The target is a DUF3221 domain-containing protein from Fictibacillus. The site lies across several of its strands and the neighbouring loops and helices, where exposed hydrophobic side chains sit among charged ones. The binder is a 124-residue nanobody.

Target sequence: MRYALILITINMLLFGCSSTTFFEGELLENKKVHLIVDCSDEVNRGENNVKDLGYLCKVVVTVKTVFLNENSEKINSEQLQNGANLKIVLYGPSKISKNVESREVEAKEIHMLTD

Starting nanobody: QVQLVESGGGLVQAGDSLRLACAASGITDSILIMGWFRQAPGKEREYIARIIWSSGSTYYADSVKGRYTISRDNAKNTAYLQMNSLKPEDTANYYCAAQELRETGGRIVPDEYWGQGTQVTVSS

A model of the two together, with the target as the first chain:
């Protein structure tokens, strides 16, 4: 039982290294049914130096997506302004990488962050 | 097709300043990010700075922190790199890059464009 707990803990750490259930980034464009978000920090997570120009994420918005302001109050997506710092909450673990297909994600929640 | 043309390079002395410009033309969608890289002889290409086109937010490599400033002029589709307190170690070919996001069939297709480069040489 003790060795089984250690193995589970080690495996959880290894599997969680590159995946995430949320990320933060700057809103570049609000196209209503999706957002274009700068996700360079997540793509480069764990990098000491930024070596690429940048990476963009397509964040799909649905009728189920919850938008919250800095005070955790519900808002409309139209209240998001370009340049806003956002936390994008996903439905489950996703690896957001240099692969373009990995950067098309569906948002469960979108939070405006305080500067 | 987007084309990037750098200008402003040249030969200067240590301690001098230079301003590089990168003019973008042939834009079919919107530019989202522009930035600068450099490559010295025998070295790998090095990231310098980038600017988010819509917001003006800027990001810098540690190697140029406090000495370089990136800016933009939206009306001219031009990014600038102000380089102050130049050192011989800054000698390199400087490249502009830009990202234009295209959407095809509901998917994002990031298009990245590069200039031909402009030489900066800093003598001691």
């Amino acid at each position: 039982m003790r060795y089984a707990l250690i193995l589970i803990t080690i495996n959880m750490l290894l599997f969680g290294c590159s995946s995430t259930t949320f990320f933060e980034g700057e809103l570049l464009e609000n196209k209503k049914v999706h957002l274009i978000v700068d996700c360079s920090d997540e793509v480069n997570r764990g990098e000491n130096n930024v070596k690429d120009l940048g990476y963009l994420c397509k964040v799909v918005v649905t009728v189920k997506t919850v938008f919250l302001n800095e005070n955790s109050e519900k808002i409309n997506s139209e209240q998001l302004q370009n340049g806003a710092n956002l936390k994008i909450v996903l439905y489950g673990p996703s690896k957001i990488s240099k692969n373009v297909e990995s950067r098309e994600v569906e948002a469960k929640e979108i939070h405006m962050l305080t500067d | 097709q987007v084309q990037l043309v750098e200008s402003g390079g040249g030969l200067v002395q240590a301690g001098d300043s230079l301003r590089l410009a990168c003019a973008a033309s042939g834009i079919t969608d919107s530019i989202l990010i522009m930035g600068w890289f450099r490559q010295a002889p025998g070295k790998e290409r090095e990231y310098i700075a980038r600017i988010i086109w819509s917001s003006g937010s800027t990001y810098y490599a540690d190697s140029v922190k406090g000495r370089y400033t990136i800016s933009r002029d939206n009306a001219k589709n031009t990014a600038y790199l102000q380089m102050n307190s130049l050192k011989p170690e800054d000698t390199a070919n400087y490249y502009c890059a830009a990202q234009e996001l295209r959407e095809t069939g509901g998917r994002i297709v990031p298009d990245e464009y590069w200039g031909q480069g402009t030489q900066v040489t800093v003598s001691s």

All structures and outcomes here are model predictions, and experiments might show something different. Each trial applies one or more swaps to the template, the best design so far. Numbering is sequential along each chain, with no antibody scheme. Target residues are labelled as such, and all others are the nanobody's.

## Trial 1: R50F+S57G+L101K

In CDR2, Arg50 forms a salt bridge with target Asp38 and rests on target Leu53, while Ser57 hydrogen-bonds to target Glu26. In CDR3, Leu101 lies against target Ile36 and Leu56.

The predicted verdict on this variant is strongly detrimental. The model cannot place it reliably, so its contacts are unknown. Removing two polar partners and bringing a charge to a hydrophobic patch could each contribute.

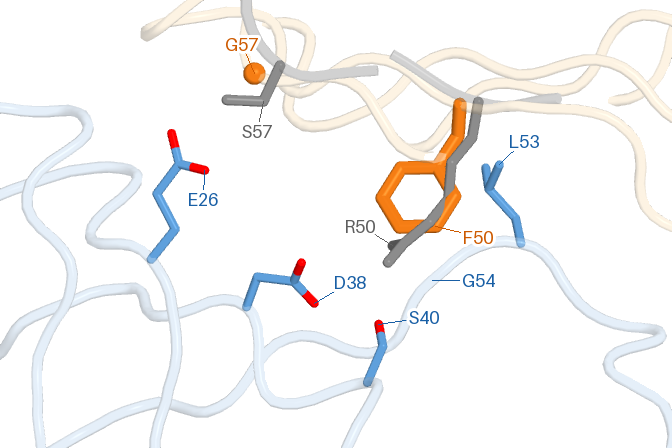
R50F and S57G near target Glu26, Asp38 and Leu53, with old side chains gray, new ones orange and target residues blue. The close-ups each come from a single predicted structure, whose polar contacts are dashed; the description keeps to bonds found in a majority of the models.

## Trial 2: I108M

Ile108 in CDR3 touches target Ile36 and Lys58, and its backbone hydrogen-bonds to target Glu104.

Upon I108M, the complex is predicted to form more readily, and the variant becomes the template. Met108 keeps the backbone bond and spreads over target Leu56, Cys57, Lys58, Arg103 and Glu104. Its longer, unbranched side chain probably follows this surface more easily.

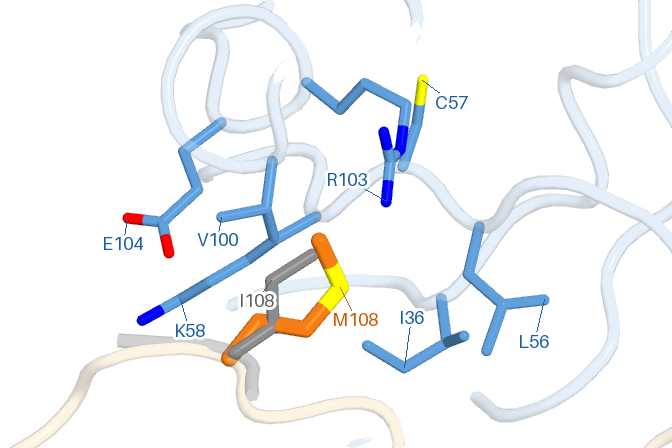
I108M among target Ile36, Leu56, Cys57, Lys58 and Glu104.

## Trial 3: S55F+S57A+G106L

Ser55 and Ser57 in CDR2 both hydrogen-bond to target Glu26. The backbone of Gly106 in CDR3 bonds to target Lys58.

These swaps greatly weaken predicted affinity, and no dependable pose emerges. Neither phenylalanine nor alanine has a hydroxyl to offer the carboxylate, which is a plausible cause, though G106L may share the blame.

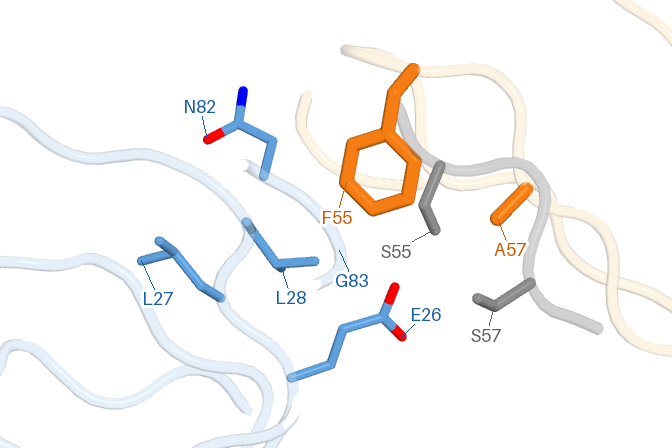
S55F and S57A beside target Glu26, Leu28 and Asn82.

## Trial 4: L101V+T104V+M108I

All three positions are in CDR3. Leu101 touches target Ile36 and Leu56, Thr104 has no lasting contact, and Met108 covers target Leu56 to Lys58, Arg103 and Glu104.

The computed verdict is inconsequential, so the template stays. Val101 reaches only target Leu56, Ile108 meets target Lys58, Val100 and Glu104, and Arg50 gains a hydrogen bond to target Ser40. The accompanying changes may offset the loss of methionine.

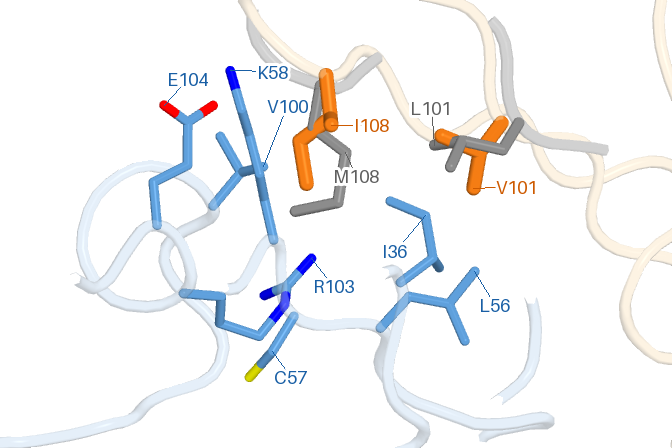
M108I and L101V with target Ile36, Leu56, Lys58 and Val100.

## Trial 5: S30K+I33F

In CDR1, Ser30 only grazes target Glu29, and Ile33 rests on target Leu53.

With these swaps, the modelled complex forms more readily, and both are carried forward. Lys30 makes a salt bridge with target Glu29, and Phe33 spans target Leu28, Asp38, Leu53 and Gly54. Framework Arg45 gains a bond to the backbone of target Lys51, while a few contacts go, including that of Leu32 with target Glu29. The charge pair, the broader ring or both could explain the gain.

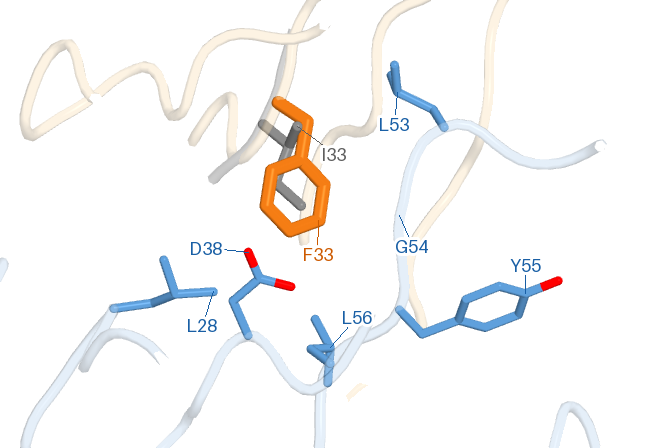
I33F against target Leu28, Asp38, Leu53 and Gly54.

## Trial 6: L32A+S57T+G106A

Leu32 in CDR1 leans on target Leu56, and Ser57 bonds to target Glu26. Gly106 has no stable contact in this template.

The combination improves predicted affinity and becomes the template. Ala32 just brushes target Leu28 and Leu56, Thr57 keeps the hydrogen bond, and Ala106 finds no regular partner. Ile52 now meets target Asp38 and Met108 regains target Leu56, while Phe33 leaves target Leu28. Trimming position 32 may let the loops settle differently, but the contacts give no clear explanation.

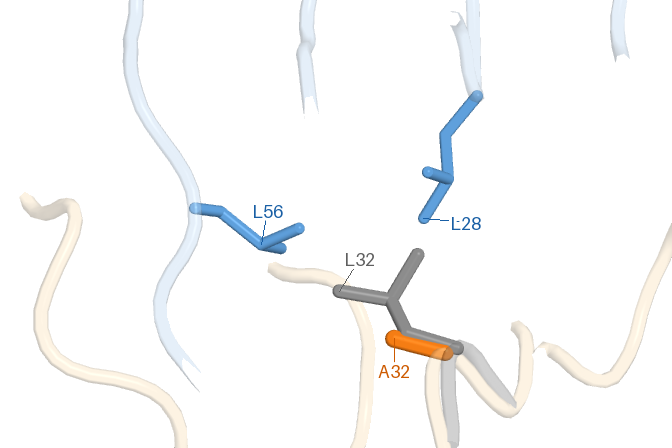
L32A next to target Leu28 and Leu56.

## Trial 7: F33Y+S55N+G105E

Phe33 lies across target Asp38 and the target stretch from Leu53 to Leu56. Ser55 bonds to target Glu26, and Gly105 in CDR3 makes no persistent contact.

The prediction for this variant is strongly detrimental. Yet Tyr33 adds hydrogen bonds to target Asp38 and the backbone of target Tyr55, Asn55 keeps its predecessor's bond, and Glu105 stays unengaged. These contacts do not explain the loss. Burying a hydroxyl or losing a flexible glycine may cost more than the new bonds repay.

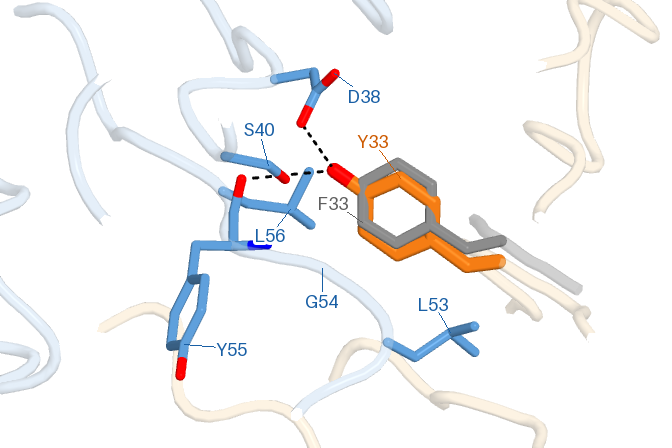
F33Y with target Asp38, Leu53 and Tyr55.

## Trial 8: I52L+S55Y+T57R

In CDR2, Ile52 sits against target Glu26, Leu28 and Asp38, while Ser55 and Thr57 both bond to that glutamate.

After these swaps, the complex is expected to form far less readily. Leu52 loses target Asp38. Tyr55 engages target Leu28, Asn82 and Gly83 in place of the glutamate, and Arg57 pairs with target Glu26 and Asp115. Despite the new contacts, bulky residues may disturb a close fit around target Glu26.

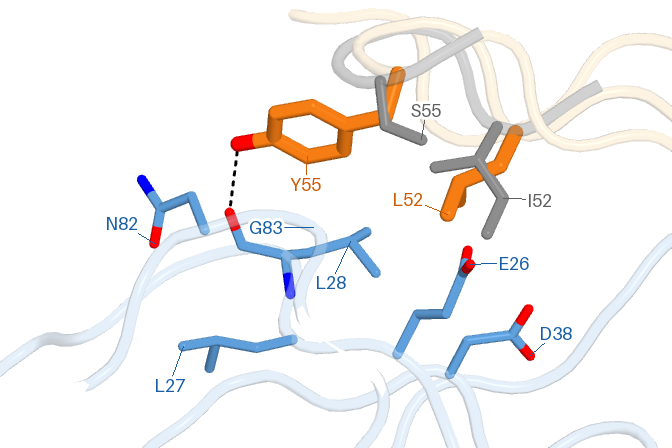
S55Y and I52L near target Glu26, Leu28, Asp38 and Asn82.

## Trial 9: G35M+R50L+L101N

Gly35 in CDR1 is just within reach of target Leu53. Arg50 touches that leucine and pairs with target Asp38, and Leu101 covers target Ile36 and Leu56.

This set sharply weakens computed affinity and leaves the binding pose uncertain. Possible causes are crowding at position 35, the missing charge at 50 and a polar amide on hydrophobic surface at 101.

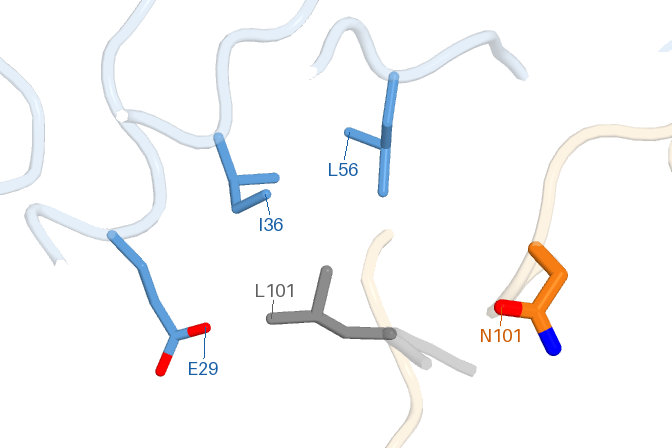
L101N near target Glu29, Ile36 and Leu56, with the variant laid onto the template's pose.

## Trial 10: T57R+M108Q

Thr57 hydrogen-bonds to target Glu26, and Met108 lies over target Ile36, Leu56, Cys57 and Lys58.

The model finds the pair inconsequential, and it is not kept. Arg57 forms a salt bridge with target Glu26, while Gln108 touches only target Val100. A gain at one position may balance a loss at the other. Arginine at 57 can evidently be tolerated, so it is unlikely to explain trial 8 alone.

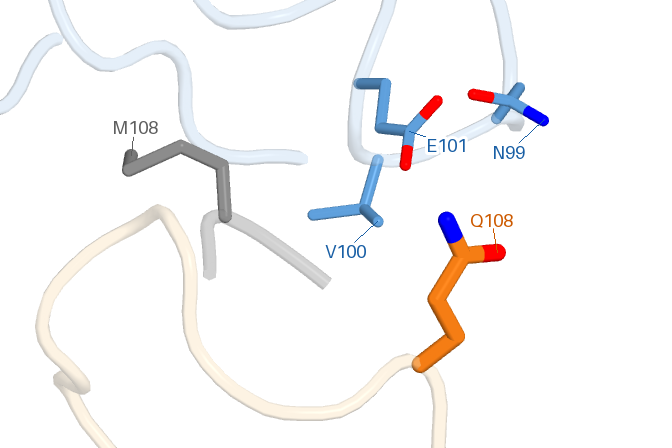
M108Q near target Asn99, Val100 and Glu101, with the old binder laid onto the new pose.

## Trial 11: M34K+R50K+E103K

Met34 in CDR1 skims target Leu53, and Glu103 in CDR3 skims target Lys31. Arg50 holds its salt bridge with target Asp38.

With the three lysines, the complex is predicted to form less readily. Lys50 preserves the bridge and bonds to target Ser40, Lys34 remains marginal, and Lys103 has no settled contact. Position 34 usually faces a nanobody's core, where charge is costly, and Lys103 may be repelled by target Lys31.

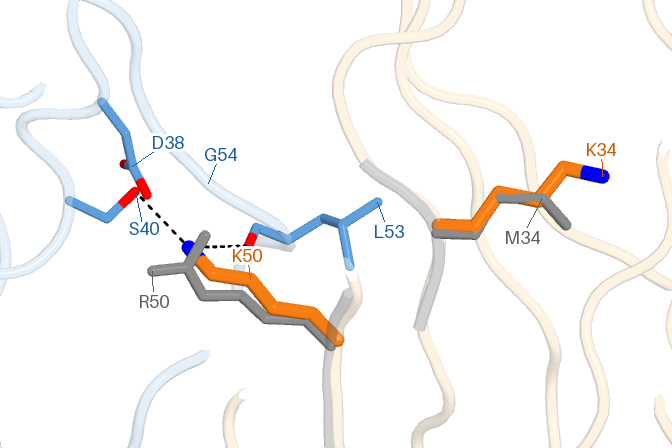
R50K and M34K with target Asp38, Ser40 and Leu53.

## Trial 12: R50K+Y59V+R107T

Arg50 engages target Asp38 and Leu53. Tyr59 in CDR2 lightly touches target Glu26 and Asp38, as Arg107 in CDR3 does target Val100.

These swaps leave predicted affinity about as it is, and the template stands. Lys50 again keeps the bridge and reaches target Ser40, while Val59 and Thr107 hold no contacts. Lysine seems an adequate cation here, which points to M34K or E103K as the problem in trial 11.

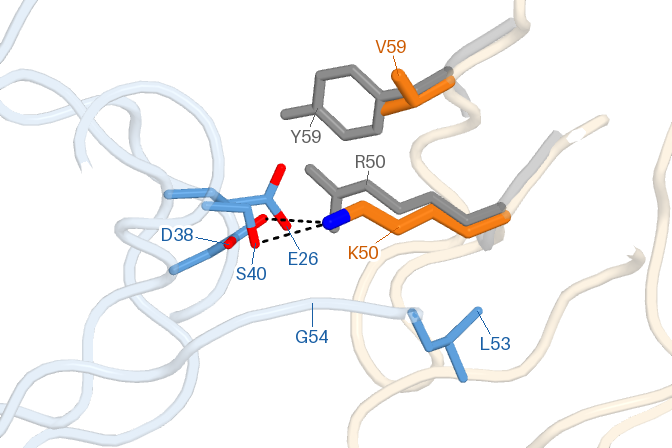
R50K and Y59V with target Glu26, Asp38, Ser40 and Leu53.

## Trial 13: G35D+Y59S+E103R

The old contacts are all glancing: Gly35 with target Leu53, Tyr59 with target Glu26 and Asp38, and Glu103 with target Lys31.

The computed verdict is severely detrimental, with no trustworthy pose. Asp35 may bury a charge beside target Leu53, and Arg103 may repel target Lys31. A position with little contact is not necessarily free to change.

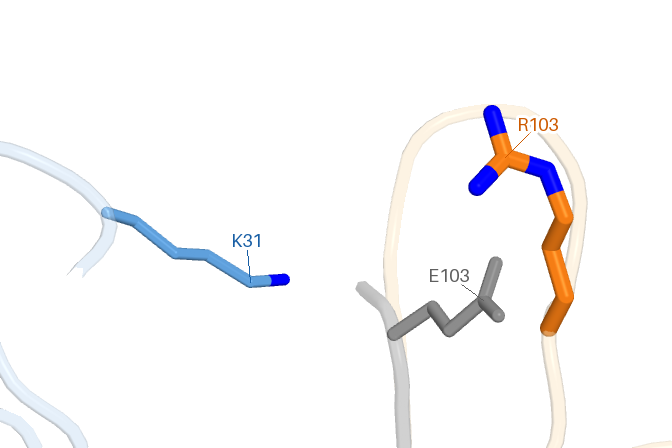
E103R beside target Lys31, with the variant laid onto the template's pose.

## Trial 14: F33V+S55R

Phe33 covers target Asp38 and Leu53 to Leu56, and Ser55 offers its hydroxyl to target Glu26.

Upon these swaps, the modelled complex forms much less readily. Val33 retains only target Leu53. Arg55 pairs with target Asp115 and holds target Glu26 through a backbone bond, while Ile52 loses target Leu28 and Asp38. Reduced packing in both loops probably outweighs the added charge pairing.

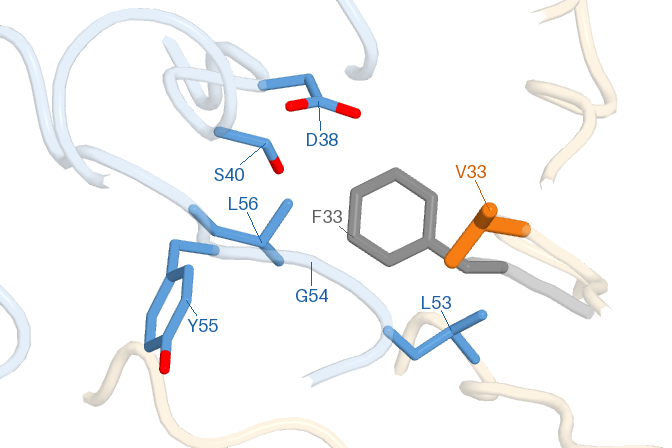
F33V facing target Asp38 and Leu53 to Leu56.

## Trial 15: F33V+Y59M+A97R

Phe33 has the same broad footprint, and Tyr59 brushes target Glu26 and Asp38. Ala97, at the base of CDR3, only just meets target Leu53.

The set greatly lowers expected affinity, and the model settles on no clear arrangement. Losing the ring is again a suspect, as is forcing a long, charged arginine next to target Leu53.

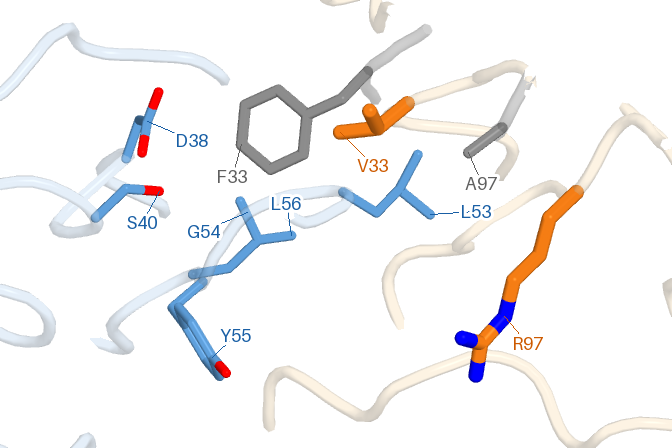
F33V and A97R around target Asp38, Leu53 and Gly54.

## Trial 16: E103I

Glu103 makes only faint contact with target Lys31.

The predicted verdict on E103I is inconsequential, so glutamate stays. Ile103 nestles against target His34 and Ile36, while Arg45 loses its bond to the backbone of target Lys51. The negative charge appears dispensable, and the extra packing brings no evident net gain.

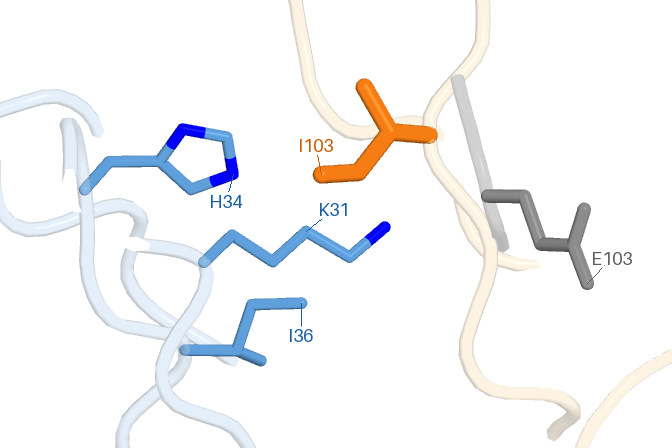
E103I with target Lys31, His34 and Ile36.

## Trial 17: F33H+P110R

Phe33 spans target Asp38 and Leu53 to Leu56, while Pro110 in CDR3 grazes target Arg103.

With this pair, the complex is computed to form less readily. His33 keeps target Leu53, Gly54 and Leu56 but loses target Asp38 and Tyr55, and Arg110 finds no lasting partner. The smaller, more polar ring may cover the patch less well, and removing proline may loosen CDR3.

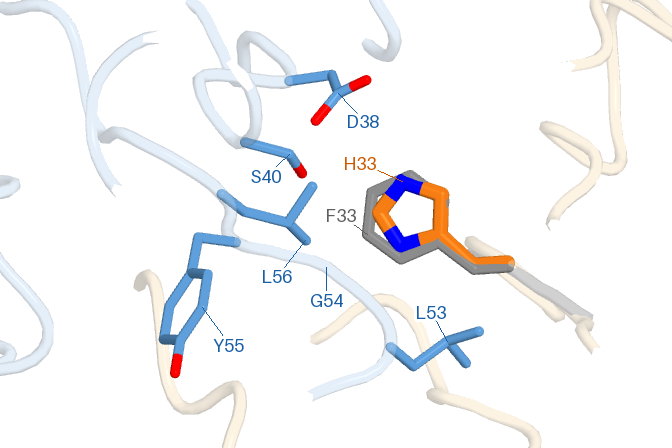
F33H against target Asp38 and Leu53 to Leu56.

## Trial 18: S54V+S55T+E112D

Ser54 in CDR2 has no regular contact, and Ser55 bonds to target Glu26. Glu112 in CDR3 bonds to the backbone of target Leu53 but sits near the like-charged target Asp52.

These swaps improve predicted affinity and enter the template. Val54 rests on target Leu28, and Thr55 keeps the hydrogen bond while adding target Asn82 and Gly83. Asp112 loses the backbone bond and remains near target Asp52. Met108 regains its bond to target Glu104, and Pro110 meets target Val100. Added packing with the hydroxyl preserved is a likely reason, though no swap is tested alone.

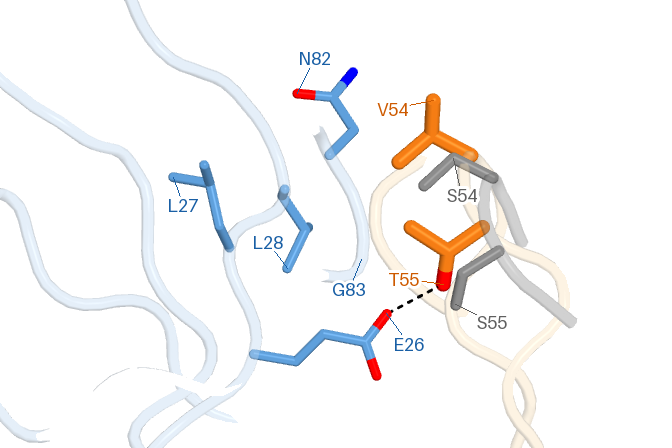
S55T and S54V beside target Glu26, Leu28, Asn82 and Gly83.

## Trial 19: I52W+V54Y+M108F

Ile52 touches target Glu26, Leu28 and Asp38, and Val54 shares that leucine. Met108 covers target Ile36, Leu56 to Lys58, and Val100.

The modelled verdict is strongly detrimental. Trp52 shifts to target Leu28 and Leu56, Tyr54 holds no contact, and Phe108 keeps much of methionine's footprint. Thr55 loses its bond to target Glu26, and Phe33 loses target Asp38 and Tyr55. The large rings probably push their neighbours out of position.

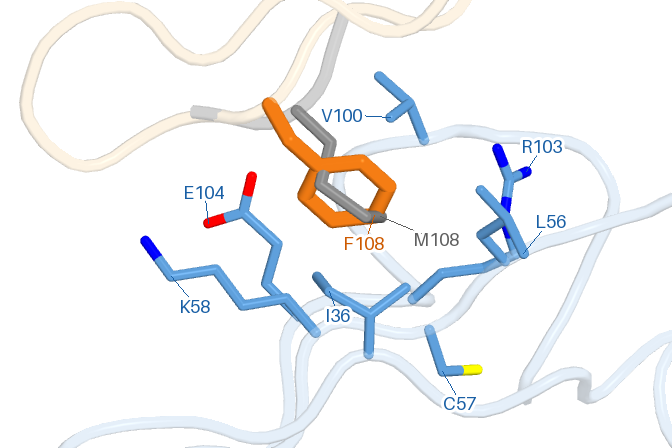
M108F among target Ile36, Leu56, Lys58 and Val100.

## The resulting design and what the target favors

The best design comes from trial 18 and is predicted to bind far better than the start. It carries S30K+L32A+I33F+S54V+S55T+S57T+G106A+I108M+E112D.

Final sequence: QVQLVESGGGLVQAGDSLRLACAASGITDKIAFMGWFRQAPGKEREYIARIIWVTGTTYYADSVKGRYTISRDNAKNTAYLQMNSLKPEDTANYYCAAQELRETGARMVPDDYWGQGTQVTVSS

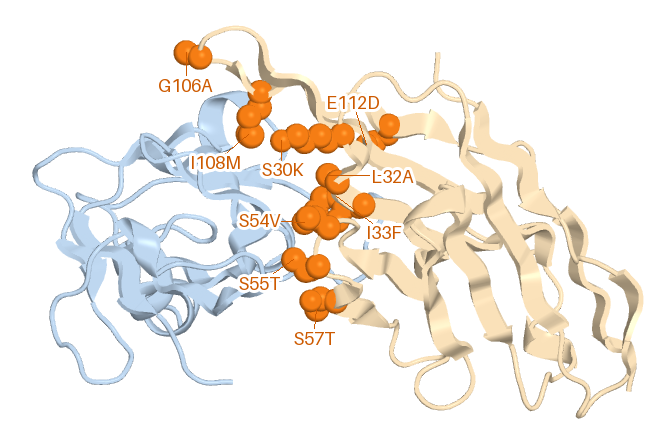
The whole final complex, with the target pale blue, the binder pale orange and side chains that differ from the start as orange spheres.

The predictions favor a binder that closely surrounds the target loop bearing Leu53. Framework Phe37 and Tyr47 line this loop, Gln99 bonds to its backbone, and phenylalanine at 33 covers it broadly. Position 50 is best kept positive, as arginine or lysine, to pair with target Asp38.

In CDR2, the favored pattern is small hydroxyl side chains at 55 and 57 for target Glu26, with compact hydrophobic ones at 52 and 54 for target Leu28. Lysine at 30 complements target Glu29. Methionine at 108 suits the target strand from Leu56 to Lys58 and is the only gain shown by a lone swap, although isoleucine and glutamine are tolerated in combination.

The predictions disfavor sets that replace Phe33, remove the charge at 50, put aromatic bulk at 52, 54 or 55, or place large or charged residues at 34, 35 or 97 near target Leu53. Each of these warnings rests on swaps made together, so they mark risks more firmly than individual causes.